User: The target is single-stranded DNA-binding protein from Bacilli: MNQVGIVGRLTKDPAMRVMNEGRIHTSFIVAVSRNYKNQKGDVETDFVLCSTWGRPAHNVSKYCTKGSLVAVTGRLHSRHYDKEDGTRVYVTEVVGDQIRFLDKRKGKEESAHKQPEPESEADFDFQPPGTDGVNV

The starting minibinder is: SLRDMNYAFIMLPFDTIAELLKDGSLAEARRLMEELVRDNVRRGDSELVRDALRVMARKYPRFAGIFRDLDRRVQ

Computed backbone of the complex, before any changes:
Amino acid sequence: MNQVGIVGRLTKDPAMRVMNEGRIHTSFIVAVSRNYKNQKGDVETDFVLCSTWGRPAHNVSKYCTKGSLVAVTGRLHSRHYDKEDGTRVYVTEVVGDQIRFLDKRKGKEESAHKQPEPESEADFDFQPPGTDGVNV
Amino acid sequence: SLRDMNYAFIMLPFDTIAELLKDGSLAEARRLMEELVRDNVRRGDSELVRDALRVMARKYPRFAGIFRDLDRRVQ
Repeated sequence: MNQVGIVGRLTKDPAMRVMNEGRIHTSFIVAVSRNYKNQKGDVETDFVLCSTWGRPAHNVSKYCTKGSLVAVTGRLHSRHYDKEDGTRVYVTEVVGDQIRFLDKRKGKEESAHKQPEPESEADFDFQPPGTDGVNV
Repeated sequence: SLRDMNYAFIMLPFDTIAELLKDGSLAEARRLMEELVRDNVRRGDSELVRDALRVMARKYPRFAGIFRDLDRRVQ
């Protein structure tokens, strides 16, 4: 089982690209701040590389900019890249299956032209698969 | 770190670009590379995209001319 969910803000505008054969891919970086301070009194921020394909990729590109608040659910994918100086960058990417757009700075304010068109109410259901009959 | 994530962000499309080059799809590869460079220069990541182009030129000597041409055009 490989499943992850994160909530955070984009550090930059997403990059959408039309790949070979018309496949749409969007990449973005999500900043996830911890809601507690470390022993030095600092709030740490985790930076998470994310990507997604298809309709979610189009929607992220269309409705998100730097600072947009999103929830991403998907799977982890390990990657590495070499730099020119020979050092290797190791990164764990989240490949998003579903992305929710939560862009409400105060948590209650809505901007209709910033909201994505909902797919259906089933797309907003956060209940994980297999919850029926598991815990009663 | 954020800098490592920005480098990884820039490098993601190069996997596809390399496959297009090997497949002989030179026009598509160039389209993606030029778009990638333009976007990352606009974002202020010119040094990182130049590093990526130089890595790709060394990794794929057959296509080094294409990568070096783009690297030269990044100011």

All structures and substitution effects here come from computational prediction, not measurement. What does P13Q in the binder do?

Model: P13, in the binder's first helix, lies against target R17. The substitution is expected to enhance affinity greatly, and this candidate becomes the reference. Q13 hydrogen bonds to R17 and touches target A15. The new bond probably helps, as may removing a proline from a helix.

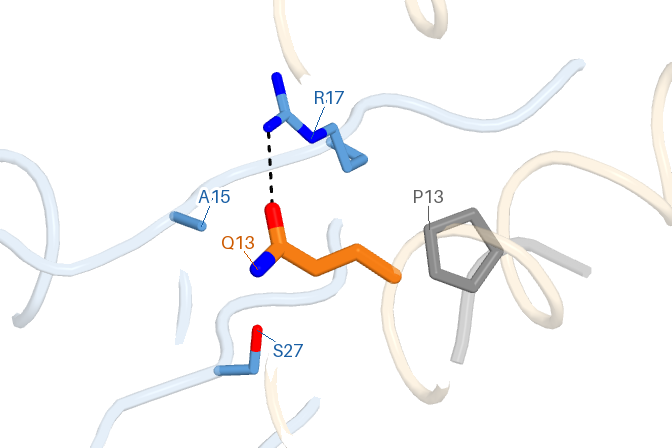
P13Q is shown with the old side chain in gray, the new one in orange, and target A15, R17 and S27 in blue. Throughout, dashed lines are the polar contacts of just the one model drawn; only those that persist from model to model count as bonds in the text.

User: What about F9T?

Model: F9, also in the first helix, nestles among target K12, A15, S27, F28, I29 and L49. This candidate is predicted to bind far worse, so F9 stays. Threonine only grazes S27, I29 and L49, and the binder shifts, suggesting that the side chain is too short to span this patch of sheet.

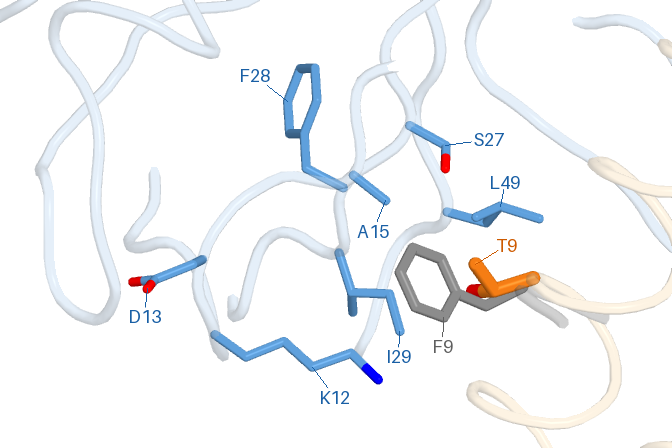
F9T is shown with target residues including K12, S27, I29 and L49.

User: How does D4E fare?

Model: Near the binder's N-terminus, D4 forms a salt bridge with target K83 and touches target V89. Glutamate is expected to hurt and is not kept. E4 finds no lasting partner, and binder Y7 loses its hydrogen bond to the backbone of target D82. With charge unchanged, the extra length is the likely problem.

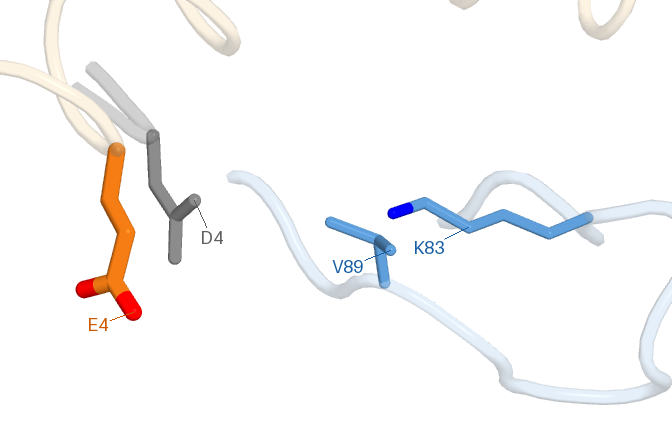
D4E is shown with target K83 and V89.

User: And L36F/R54E together?

Model: L36, in the second helix, brushes target R17, while R54, in the third, forms a salt bridge with target E84. The pair is predicted to be very harmful and is dropped. Neither new residue holds a contact, and the binder docks differently. Bulk at 36 or charge repulsion at 54 could be responsible, but this candidate cannot separate them.

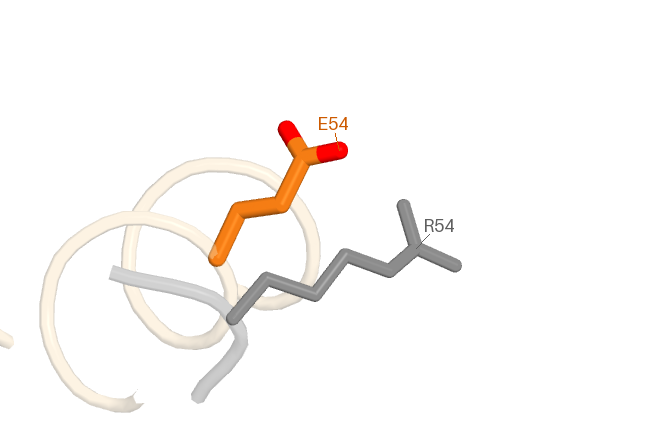
R54E is shown with the old binder laid onto the new pose and no target residue near enough to draw.

User: What happens with E19Q/V55I?

Model: E19, in the first helix, touches target M19, and V55, in the third, rests against target K83 and E84. This candidate is expected to be a weaker binder, so the reference stands. Q19 loses its contact, while I55 meets target Y81 and K83. The salt bridge from binder D4 to K83 also disappears, which may contribute, though neither substitution can be blamed alone.

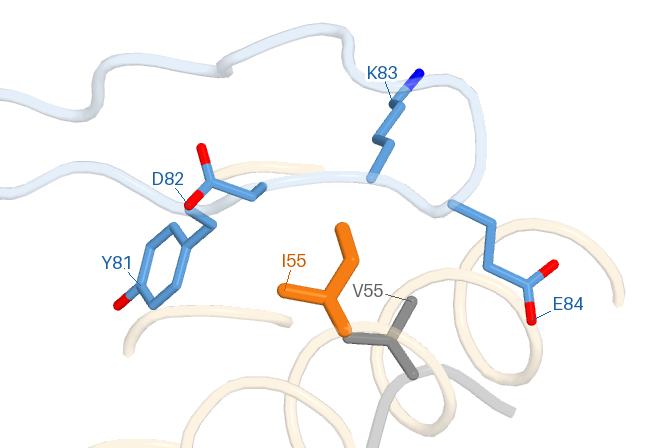
V55I is shown with target Y81, D82, K83 and E84.

User: What about L20S/R43W?

Model: L20, in the first helix, contacts target M19 and N20. R43, in the second, lies against the likewise positive target K12. The pair is predicted to be helpful and joins P13Q in the new reference. S20 still touches M19, and W43 covers target K12 and D13. Trading charge repulsion for a broad aromatic surface is a plausible reason, but the credit belongs to the pair.

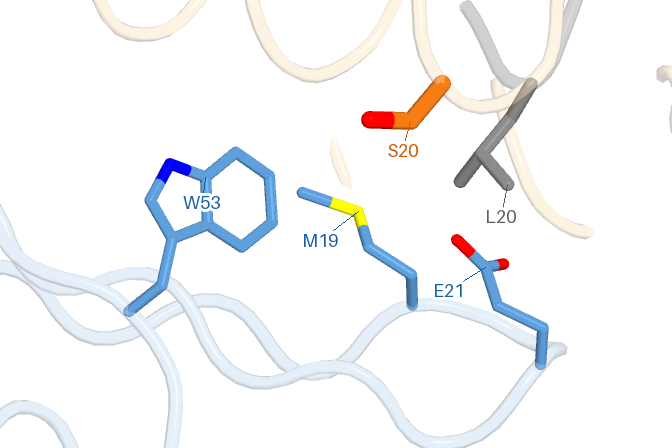
L20S is shown with target M19, E21 and W53, with the old binder laid onto the new pose.

User: How does A8S/Q13R compare?

Model: In the first helix, A8 sits against target Y81 and V91, and Q13 hydrogen bonds to target R17. The combination is expected to reduce affinity sharply and is set aside. The binder cannot be placed reliably, so there are no new contacts to interpret. A hydroxyl in a nonpolar spot and a positive charge beside R17 are both possible causes.

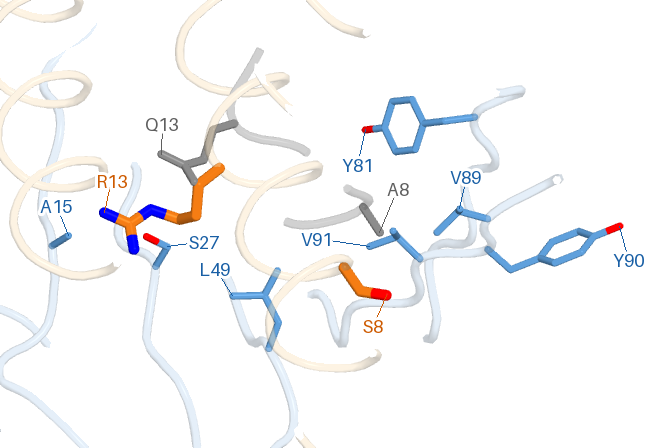
A8S/Q13R is shown with target residues including A15, S27, Y81 and V91.

User: What does E28D do?

Model: E28, in the second helix, contacts N20 in a target loop. Shortening it is predicted to be harmless but no gain, so E28 stays. D28 only skims N20, suggesting that a close fit here matters little.

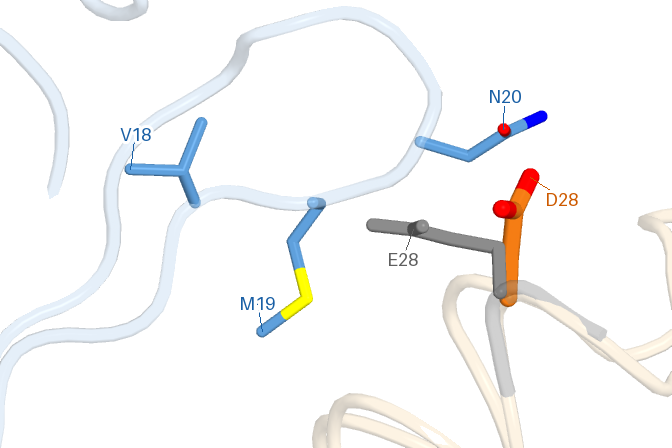
E28D is shown with target V18, M19 and N20.

User: And V55N?

Model: Binder V55 rests against target K83 and E84. With asparagine, the candidate is predicted to bind worse, and valine is retained. N55 trades that packing for a hydrogen bond to the backbone of target D82. The bond probably does not repay the loss of a compact nonpolar contact.

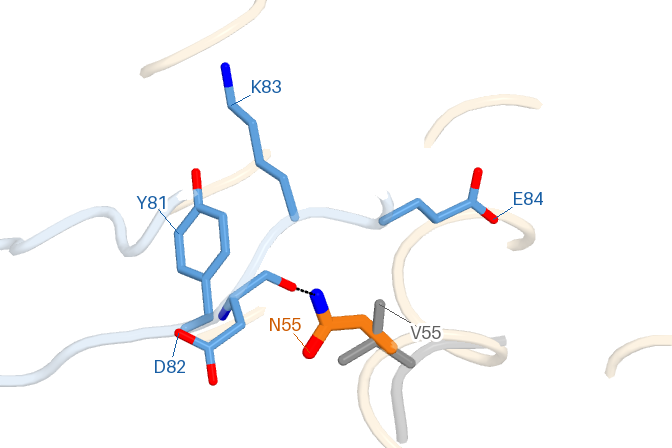
V55N is shown with target Y81, D82, K83 and E84.

User: What about T16R/W43R?

Model: T16, in the first helix, touches target H25 and W53, and binder W43 covers target K12 and D13. These substitutions are expected to hurt badly, and neither is kept. R16 gains a hydrogen bond to H25 and a salt bridge with target E93, but approaches target R79. Binder R43 is again beside K12, and binder Q13 loses its bond to target R17. The two like-charge pairings may outweigh the gains, with each one's share unknown.

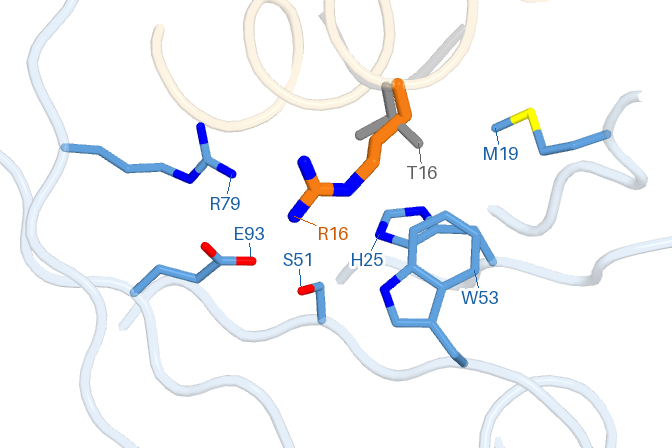
T16R is shown with target residues including H25, W53, R79 and E93.

User: How does R54L fare?

Model: Binder R54 forms a salt bridge with target E84. Predicted affinity is about the same with leucine, so the reference is unchanged. L54 hardly reaches E84, which suggests that the bridge is dispensable and that its loss alone does not explain L36F/R54E.

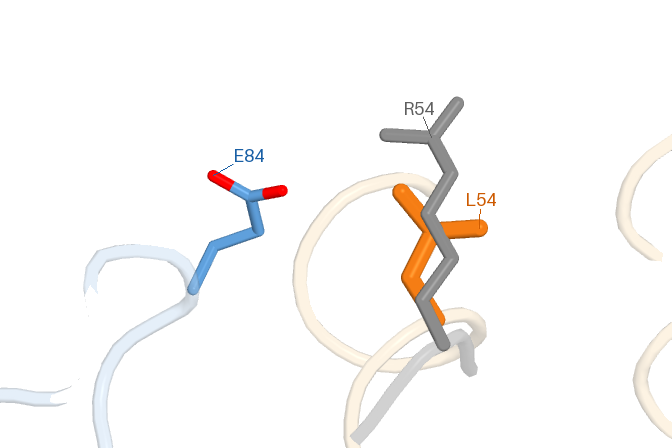
R54L is shown with target E84.

User: What does L36V do?

Model: Binder L36 makes only glancing contact with target R17. Valine is expected to help, and it is carried into the reference. V36 settles against R17, and binder R31 gains a hydrogen bond to the backbone of target V18. The smaller side chain may let the second helix seat more closely on this strand.

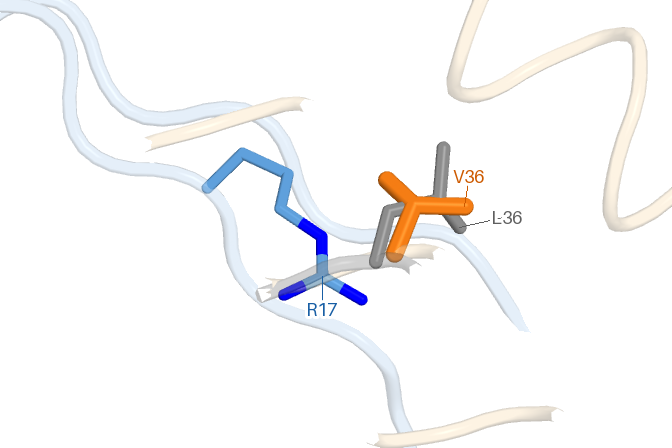
L36V is shown with target R17.

User: And F9E/T16Y?

Model: Binder F9 fills the patch around target S27, I29 and L49, while binder T16 touches target H25 and W53. Together the substitutions are predicted to be harmless, though they do not displace the reference. E9 forms a salt bridge with target K12, hydrogen bonds to S27 and still contacts I29 and L49. Y16 keeps threonine's contacts and adds hydrogen bonds to target R79 and E93. Glutamate may replace the ring better than threonine does, or Y16 may offset a loss at position 9.

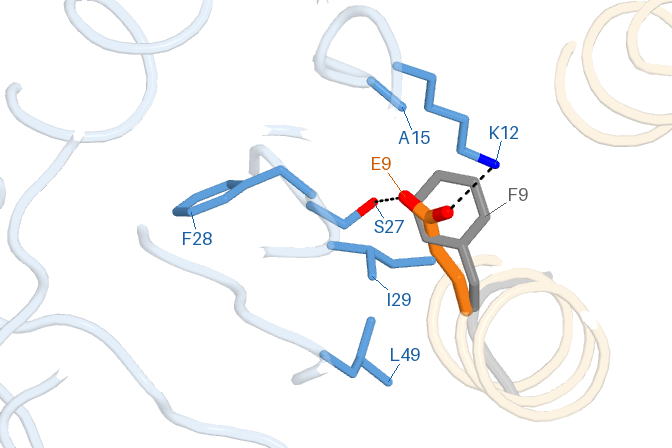
F9E is shown with target residues including K12, S27, I29 and L49.

User: What about Q13R alone?

Model: Binder Q13 hydrogen bonds to target R17. This candidate is expected to be a much weaker binder, so glutamine stays. R13 touches target A15 but puts a positive charge next to R17, and binder R31, L32 and V36 lose contacts along that strand. Repulsion is the likely cause, and it could also account for A8S/Q13R.

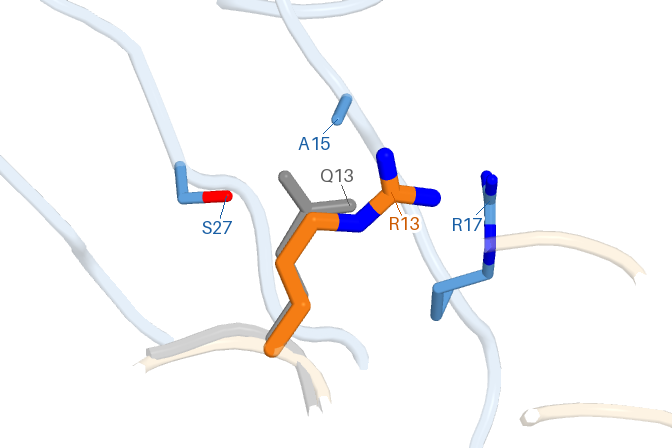
Q13R is shown with target A15, R17 and S27.

User: How does V36E compare?

Model: Binder V36 lies against target R17. Glutamate is predicted to be very harmful and is not adopted. E36 does form a salt bridge with R17, but binder D4, M5 and N6 lose contacts with target V89, V91 and K12, respectively. Accommodating a longer, charged side chain here may unsettle the first helix.

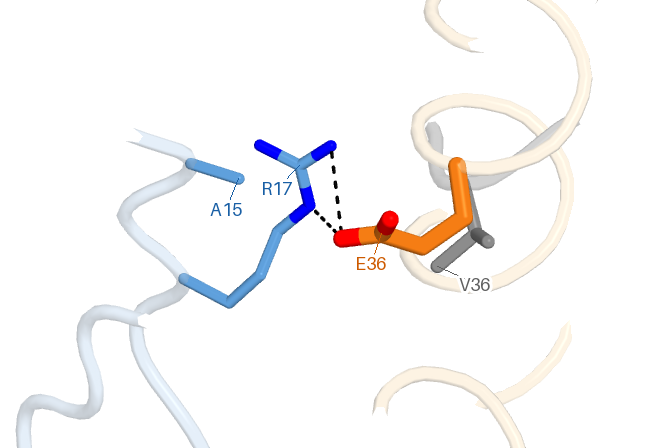
V36E is shown with target A15 and R17.

User: What happens with D51H?

Model: D51, in the third helix, hydrogen bonds to the backbone of target E84 while sitting near its negative charge. Histidine is expected to neither help nor hurt, so D51 remains. H51 also hydrogen bonds to E84, while binder R31 loses its bond to target V18. Any relief of repulsion seems small or offset.

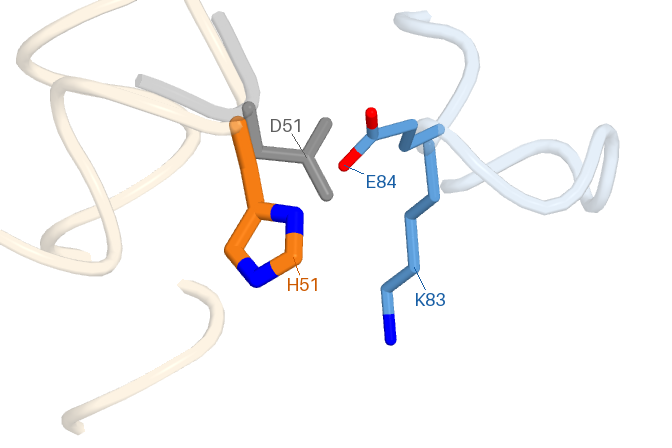
D51H is shown with target K83 and E84.

User: And A8F/Q13I?

Model: Binder A8 sits against target Y81 and V91, and binder Q13 bonds to target R17. The candidate is predicted to bind far worse and is discarded. No trustworthy arrangement of the complex emerges, so contacts cannot explain the result. Phenylalanine may be too large for its space, and isoleucine's side chain cannot hydrogen bond, but neither effect is isolated.

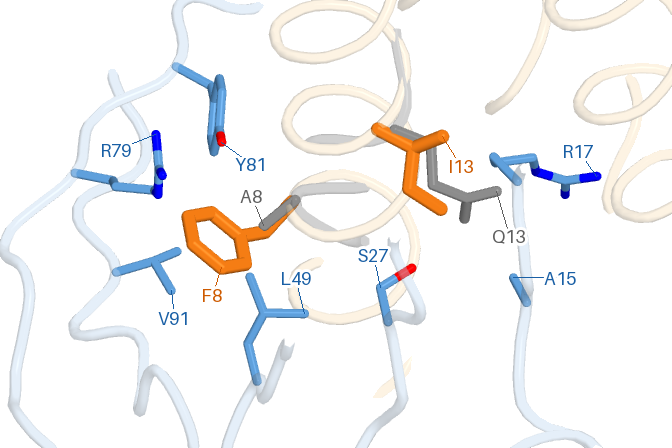
A8F/Q13I is shown laid onto the earlier design's pose, with target residues including R17, Y81 and V91.

User: What does L2D do?

Model: L2, at the start of the first helix, touches target F47. The substitution is predicted to be harmless, without benefit, and L2 stays. D2 has no persistent contact with the target, so this peripheral packing probably contributes little.

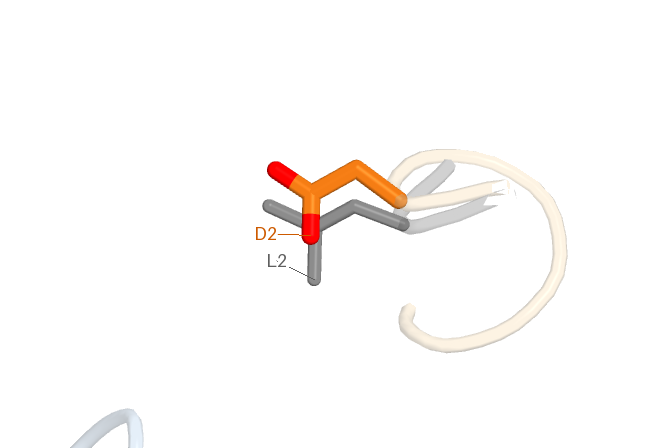
L2D is shown with the old binder laid onto the new pose and no target residue near enough to draw.

User: Which candidate ranks best overall?

Model: The one carrying P13Q/L20S/L36V/R43W, which is predicted to bind far better than the starting design, with a confidently modelled interface. Its sequence is: SLRDMNYAFIMLQFDTIAESLKDGSLAEARRLMEEVVRDNVRWGDSELVRDALRVMARKYPRFAGIFRDLDRRVQ

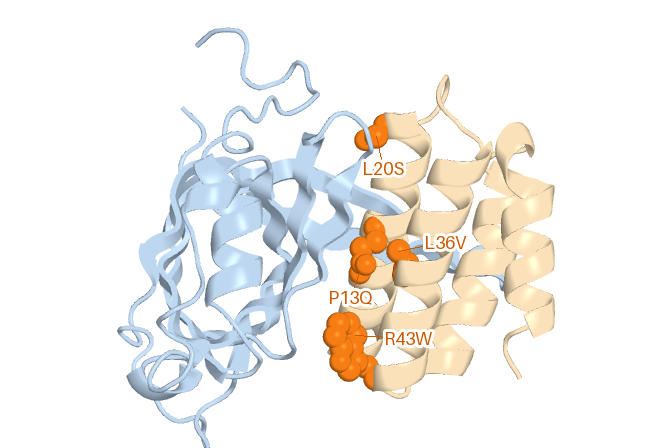
The whole final complex is shown with the target in pale blue, the binder in pale orange, and side chains that differ from the start as orange spheres.

User: What does this target want from a binder?

Model: The predictions favor a first helix laid across the target's strands, with binder M5, A8, F9 and L12 covering the surface around target I29, L49 and V91. Position 9 appears to need reach: phenylalanine serves, threonine does not, and glutamate is tolerated alongside T16Y. Aspartate is preferred to glutamate at 4, facing target K83.

The surroundings of target R17 look especially sensitive. The predictions favor a neutral hydrogen-bonding glutamine at binder position 13 and a small nonpolar valine at 36, with binder E35 and D39 supplying the salt bridges. They also favor valine at 55 and the pairing of serine at 20 with tryptophan at 43. Binder positions 2, 28, 51 and 54 each tolerate the single substitution tried.

They argue against proline or arginine at 13, glutamate at 36, asparagine at 55, and arginines at 16 and 43 together. Positive charge near the target's basic residues looks risky, and a new salt bridge or hydrogen bond may not pay if it costs packing.